# Designing a minibinder against a phage tail protein

A tryptophan sits in a helix of our target, a phage tail protein from Enterobacteriaceae, close to a strand bearing a second tryptophan. Our 94-residue minibinder is modelled against this site. Every structure and outcome here is a computed prediction, untested at the bench.

Target: MSTYALIKNNVVINTILWDGTLDDLIIWGDGSFDTAVNIDGIYCGIGFTYDGTKFTDPNAPQPPTSAELYKDELSSLNAQYKADISALQTAWSSAGLFDGTSEASKKSQLQATANARKTQNLADIASLKIKYGV

Starting binder: GEIVYENILEVEKKGKKRKIRILRTEDGRIFIQIFDADTGILIHLFKNLENAIKYLKKEFDLNDDSEAIKKLKELVEEAKKNGNSSSYIYIKLD

Here is the predicted structure of the unmutated complex.
């Protein structure tokens, strides 16, 4: 006794338990389906498509595309860059308010750090494009 | 093949319903169809009476003395002999 998928126009129209031969199942069908396939141990249901070898759930979730993955990682890179620049802007303001004779030296170092961070951000974006083929 | 015998047995126990259609084609083949009574979807097809009995016993927790099992046996034997029959029988079990 086995479970069979009844298939018409490459679509599973039903799944049934059958205790007879395949020939008798085809006769019983009387043209109501094109073929029947034993699906014991196979993931299959009504509405699945059949290509002659495999059953496919048309509602199965799709994996993310490379474009979608690139967009997600780029968003993370942009958030990190914005956070790092914001921290440098805060340090710039603090140097102006509190550092007295060391202000000019601290601001010069903050400018160098900001320039290096900007260069690194452009390199990170370029590397991300290469990673996902964008 | 053309269907020349068709009897329907509907069995209910504790709100669960199954519709059993016993049919014979003009070439003498007998099939026992089990439908979900609420959706009308065919869920089982049997050629062998013993397998249909086994299913019904398990599905409704029945024994061989059950009215439903006796009626199923009667309808299948009738299908082997009669060329022209159509009926609907409903059995509610407690």
């Amino acid at each position: 006794m086995s479970t069979y998928a009844l298939i018409k126009n490459n679509v599973v129209i039903n799944t049934i338990l059958w205790d007879g031969t395949l020939d008798d199942l085809i006769i019983w069908g009387d043209g109501s389906f094109d073929t029947a396939v034993n699906i014991d141990g196979i993931y299959c249901g009504i509405g699945f498509t059949y290509d002659g070898t495999k059953f496919t759930d048309p509602n199965a979730p799709q994996p993310p595309t490379s474009a979608e993955l690139y967009k997600d990682e780029l968003s993370s890179l942009n958030a990190q860059y914005k956070a790092d620049i914001s921290a440098l802007q805060t340090a710039w303001s603090s140097a102006g308010l509190f550092d007295g004779t060391s202000e000019a030296s601290k601001k010069s170092q903050l400018q160098a750090t900001a320039n290096a961070r900007k260069t690194q951000n452009l390199a990170d974006i370029a590397s991300l494009k290469i990673k996902y083929g964008v | 093949g053309e269907i020349v015998y068709e009897n329907i047995l509907e069995v209910e126990k504790k709100g669960k319903k199954r519709k059993i259609r016993i049919l014979r084609t003009e070439d003498g083949r007998i099939f026992i169809q089990i439908f979900d009574a609420d959706t009308g979807i065919l869920i089982h097809l049997f050629k062998n009476l013993e397998n249909a009995i086994k299913y019904l016993k398990k599905e409704f927790d029945l024994n061989d003395d059950s009215e439903a099992i006796k009626k199923l046996k009667e309808l299948v034997e009738e299908a082997k002999k009669n060329g022209n029959s159509s009926s609907y029988i409903y059995i509610k079990l407690d």

The helical tryptophan is the target's W28, and the other is W18. The binder's fourth strand pairs with the target's strand through backbone hydrogen bonds to L17. Each round makes substitutions in the binder and compares the variant with the working design, the best so far.

## Round 1

R29, in the binder's third strand, forms a salt bridge with the target's D24 and touches I27. F46, in the fourth, rests against the target's M1 and D19. Is R29->N + F46->E predicted to weaken or strengthen binding?

Result: It weakens predicted binding greatly, and no reliable pose emerges. Losing a positive charge and adding a negative one probably suits this acidic patch poorly.

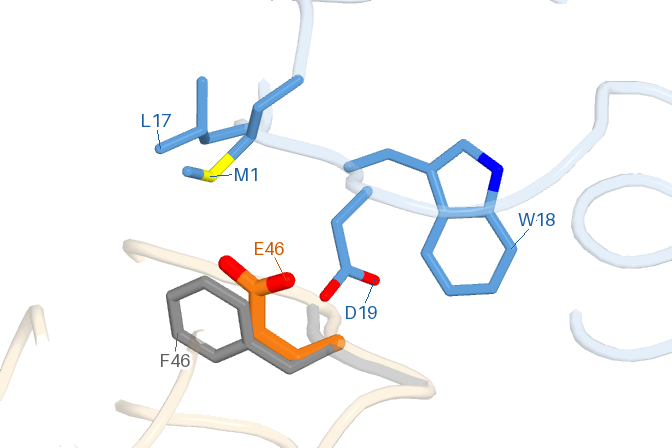
F46->E near the target's M1, L17, W18 and D19, overlaid on the earlier pose, with the old side chain gray, the new one orange and target residues blue. The close-ups each come from a single predicted structure, whose polar contacts are dashed; only those that persist from model to model count as bonds in the text.

## Round 2

Binder Q33 touches the target's W28, L42 touches I16 and W28, H44 touches L17, and L45 meets I16 and both tryptophans. True or false: with Q33->G + L42->Y + H44->S + L45->M, predicted binding falls below the working design's.

Result: True, it is expected to bind less well. The placement becomes uncertain, and the blame cannot be divided among the substitutions.

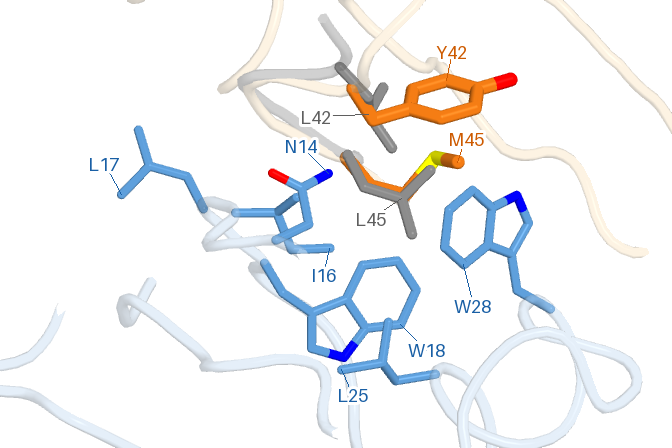
L45->M and L42->Y with the target's I16, W18 and W28.

## Round 3

In the binder's third strand, F31 contacts both target tryptophans and Q33 contacts W28. Is the F31->Y + Q33->I variant predicted to bind more tightly than the working design?

Result: No, predicted binding is weaker, with no dependable pose. Tyrosine's hydroxyl or isoleucine's branch may fit badly against the rings.

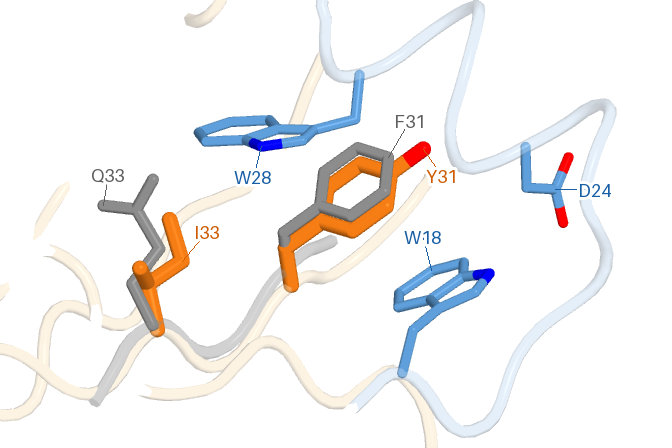
F31->Y and Q33->I beside the target's W18, D24 and W28.

## Round 4

K47, in a binder loop, touches the target's W18, hydrogen-bonds to D19 through its backbone and forms a salt bridge with D24. Binder N84 makes no lasting contact. Which better describes K47->S + N84->E: a stronger predicted binder or a weaker one?

Result: Neither; it is predicted to bind about equally and is not kept. S47 loses the salt bridge but retains the other contacts and adds a hydrogen bond to D19, which may compensate. E84 stays clear.

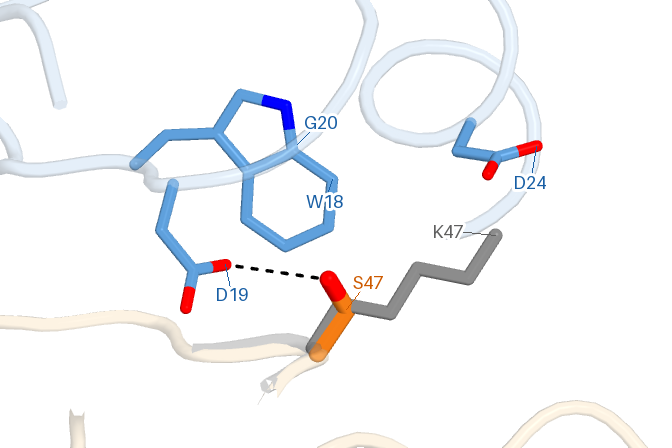
K47->S among the target's W18, D19, G20 and D24.

## Round 5

Binder Q33 lies against the target's W28, and F46 against M1 and D19. Say what Q33->F + F46->Y does to the predicted interaction.

Result: It loosens the modelled interaction sharply, leaving no trustworthy pose. Both substitutions add bulk, for which there may be little room.

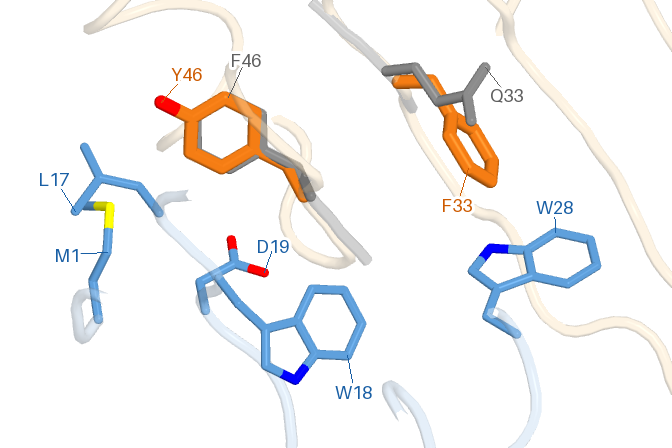
F46->Y and Q33->F with the target's M1, D19 and W28.

## Round 6

Binder Q33, L42 and L45 all touch the target's W28, while K47 reaches W18, D19 and D24. What happens to predicted binding with Q33->G + L42->Y + L45->M + K47->P?

Result: It likely drops a long way, and the binder finds no convincing position. Proline lacks a backbone NH and could disrupt the bond to D19, though the other three substitutions also featured in round 2's loss.

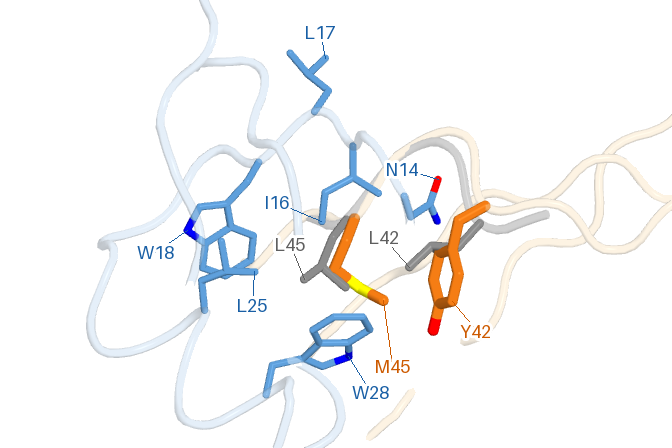
L45->M and L42->Y, overlaid on the earlier pose, near the target's I16, W18 and W28.

## Round 7

T25, in the binder's second strand, has no regular target contact, and I41, in a loop, only grazes the target's N14. Is T25->K + I41->Q predicted to weaken or strengthen binding?

Result: It strengthens predicted binding, and this becomes the working design. K25 lies along the target's W28 and hydrogen-bonds to its backbone, while Q41 hydrogen-bonds to N14. The binder's G1 also gains a backbone bond to the target's D30. Long side chains with polar tips seem to suit these edges.

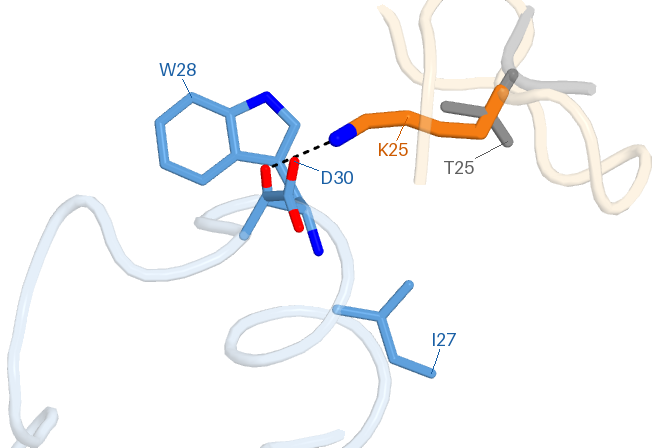
T25->K beside the target's I27, W28 and D30.

## Round 8

Binder K25 now engages the target's W28, and the backbone of loop residue N48 bonds to D19. True or false: with K25->H + N48->D, predicted binding falls below the working design's.

Result: True, it is expected to bind far less well, without a settled pose. Histidine may lack lysine's reach, and aspartate may repel the target's D19.

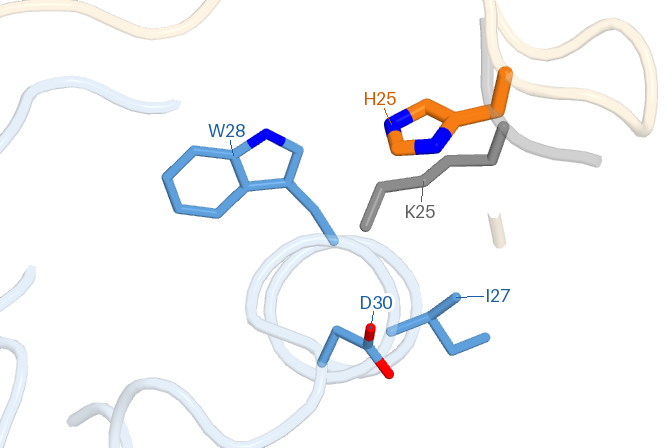
K25->H near the target's I27, W28 and D30.

## Round 9

Binder F31 meets both target tryptophans. L42 touches I16 and W28 and bonds to N14 through its backbone. Is F31->M + L42->W predicted to bind more tightly?

Result: No, predicted binding is weaker. Both positions keep their contacts, and W42 also reaches the target's L6. However, binder G1 loses its bond to D30, and K47 no longer nestles against D24. The larger ring may nudge the binder out of place.

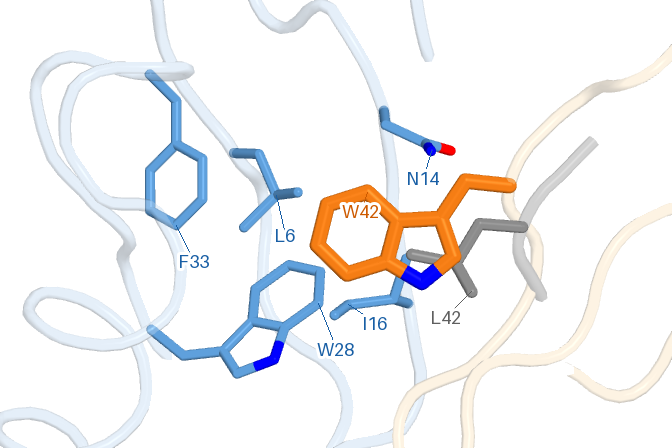
L42->W among the target's L6, N14, I16, W28 and F33.

## Round 10

Binder L45 sits among the target's I16, W18 and W28, and K47 contacts W18, D19 and D24. Which better describes L45->V + K47->M: a stronger predicted binder or a weaker one?

Result: A much weaker one, with no credible pose. Valine may be too short for this hydrophobic hollow, and methionine offers neither lysine's salt bridge nor serine's hydrogen bond.

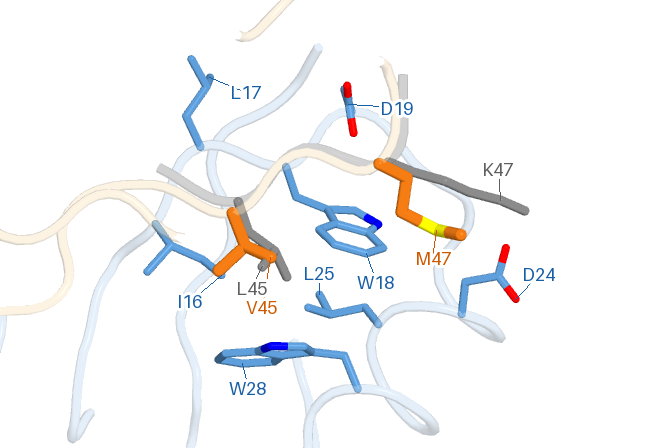
L45->V and K47->M with the target's I16, W18, D19, D24 and W28.

## Round 11

Binder Q33 touches the target's W28, and N48 makes its backbone bond to D19. Say what Q33->R + N48->Y does to the predicted interaction.

Result: It loosens the modelled interaction. Both contacts survive, Y48 also leans on D19, and binder K47 shifts its packing from the target's D24 to G20. These contacts do not readily explain the loss.

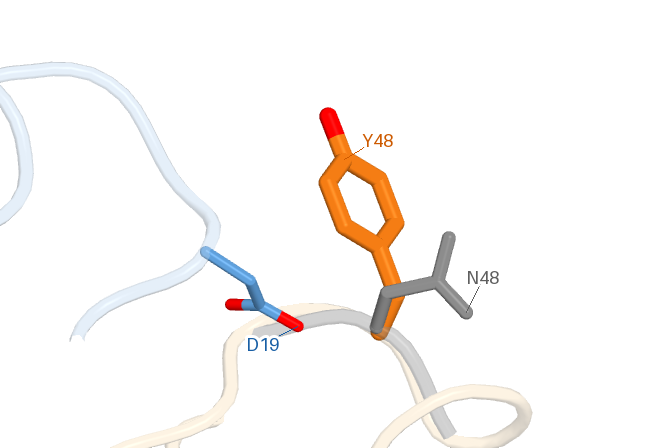
N48->Y beside the target's D19.

## Round 12

H44, in the binder's fourth strand, touches the target's L17. Y55, in its first helix, makes no persistent contact. What happens to predicted binding with H44->A + Y55->E?

Result: It likely rises a great deal, giving a new working design. A44, E55 and F46 all touch the target's L17, suggesting that removing two rings lets this leucine settle in. The gain comes even though binder G1 and K25 lose their hydrogen bonds and R29 its salt bridge.

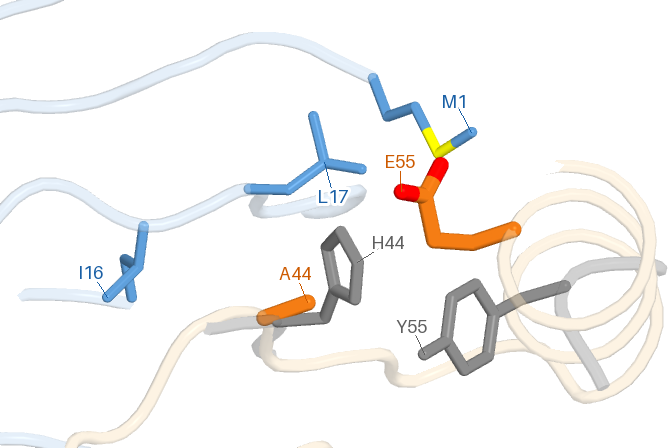
H44->A and Y55->E with the target's M1, I16 and L17.

## Round 13

Binder F31 and L45 contact both target tryptophans, I43 pairs with L17 through its backbone, and K70, in the second helix, has no stable contact. Is F31->V + I43->L + L45->M + K70->L predicted to weaken or strengthen binding?

Result: It strengthens predicted binding, and all four are carried forward. V31 and M45 keep both tryptophans, M45 also reaches I16, L43 keeps the pairing, and L70 stays away. Binder L23 and K25 close against W28 as L42 leaves it, and R29 regains its salt bridge with D24. A smaller residue beside a flexible methionine may seat the rings better.

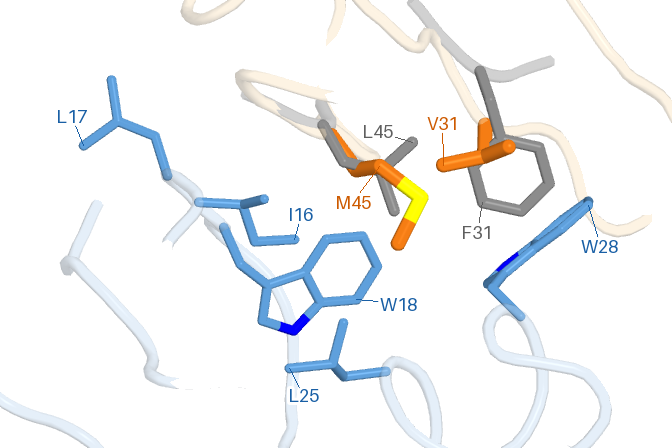
L45->M and F31->V against the target's I16, W18 and W28.

## Round 14

Binder K25 touches the target's W28, F46 covers M1, L17 and D19, K47 spans W18, D19 and D24, and helical N51 touches M1 and hydrogen-bonds to D19. True or false: with K25->L + F46->T + K47->V + N51->K, predicted binding falls below the working design's.

Result: True, it is expected to bind far less well. T46 hydrogen-bonds to D19 and K51 forms a salt bridge with it, but L25 leaves W28 and V47 only brushes D19. Binder V31 loses W18, M45 loses I16, and N48 loses its backbone bond. The new polar contacts apparently cannot repay so much lost packing.

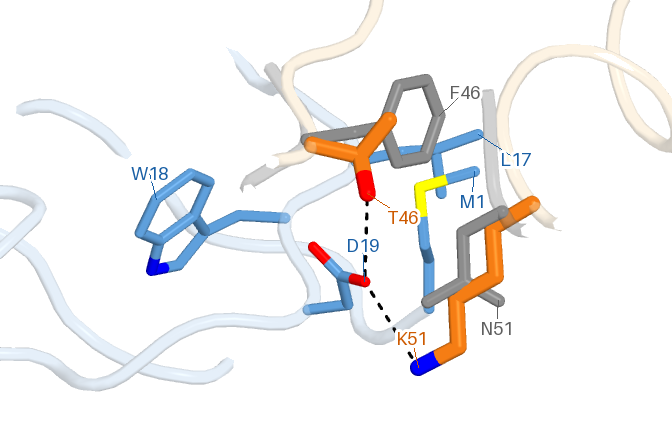
F46->T and N51->K with the target's M1, L17, W18 and D19.

## Round 15

Binder M45 contacts the target's I16, W18 and W28, and E55 touches L17. Is M45->V + E55->F predicted to bind more tightly?

Result: No, predicted binding is far weaker. Both positions keep their partners and binder L42 returns to W28, but L23 and K25 leave that ring and R29 loses its salt bridge. A short valine, or a ring restored at 55, may shift how the binder sits.

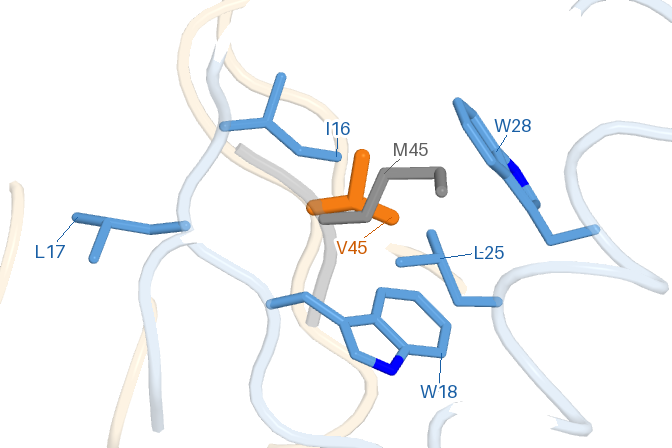
M45->V among the target's I16, W18 and W28.

## Round 16

Binder L23 touches the target's W28, V31 and M45 touch both tryptophans, and K47 meets W18, D19 and D24. Which better describes L23->F + V31->M + M45->Y + K47->P: a stronger predicted binder or a weaker one?

Result: A far weaker one, whose pose is unresolved. Three larger side chains probably crowd the tryptophans, and proline again constrains the loop.

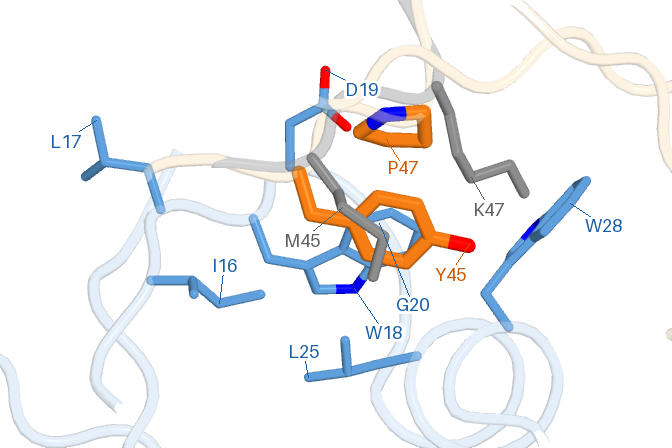
M45->Y and K47->P, overlaid on the earlier pose, near the target's W18, D19 and W28.

## Round 17

Binder K25 touches the target's W28, L42 meets N14 and I16, and L43 and A44 lie along L17. Say what K25->L + L42->Y + L43->Y + A44->Q does to the predicted interaction.

Result: It loosens the modelled interaction severely, and no firm pose remains. Added bulk may obstruct the strand pairing, and leucine at 25 may again miss W28.

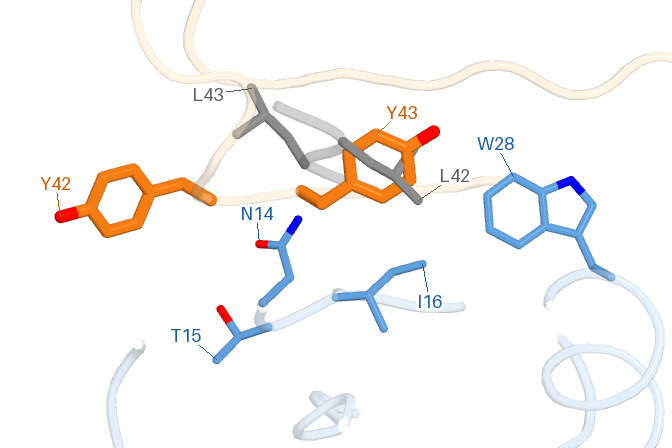
L43->Y and L42->Y beside the target's N14, T15, I16 and W28.

## What this target wants

The best design comes from round 13 and carries T25->K + F31->V + I41->Q + I43->L + H44->A + L45->M + Y55->E + K70->L. It is predicted to bind far better than the start, with a confidently modelled interface.

Final binder: GEIVYENILEVEKKGKKRKIRILRKEDGRIVIQIFDADTGQLLAMFKNLENAIKELKKEFDLNDDSEAILKLKELVEEAKKNGNSSSYIYIKLD

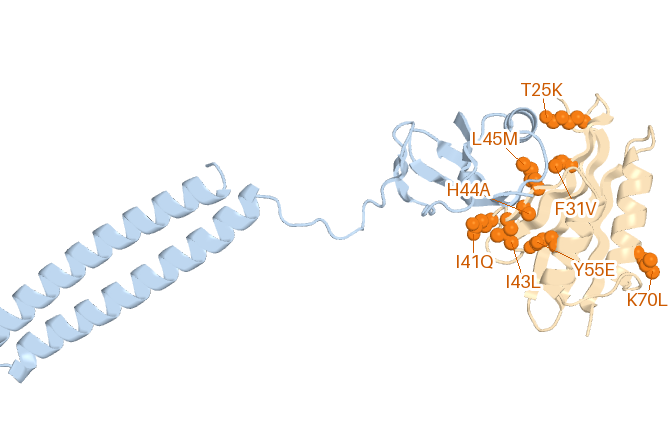
The final complex, with the target pale blue, the binder pale orange and side chains that differ from the start as orange spheres.

Substitutions always came in groups, so preferences at single positions are inferences. The predictions favor backbone pairing between binder positions 43 and 45 and the target's L17, flanked by backbone bonds from 42 to N14 and from 47 and 48 to D19.

Around the target's tryptophans, they favor aliphatic side chains: flexible M45, compact V31, L23 and the long stem of K25. Around its L17, they favor a small residue at 44, phenylalanine at 46 and glutamate at 55. At the edges, they favor polar partners: Q41 for the target's N14, N51 for D19, and R29 and K47 for D24, although serine at 47 appears tolerated.

The predictions disfavor variants with aromatic rings at binder position 42, valine or tyrosine at 45, proline at 47, new acids beside the target's D19, or replacements for K25, Q33 or F46.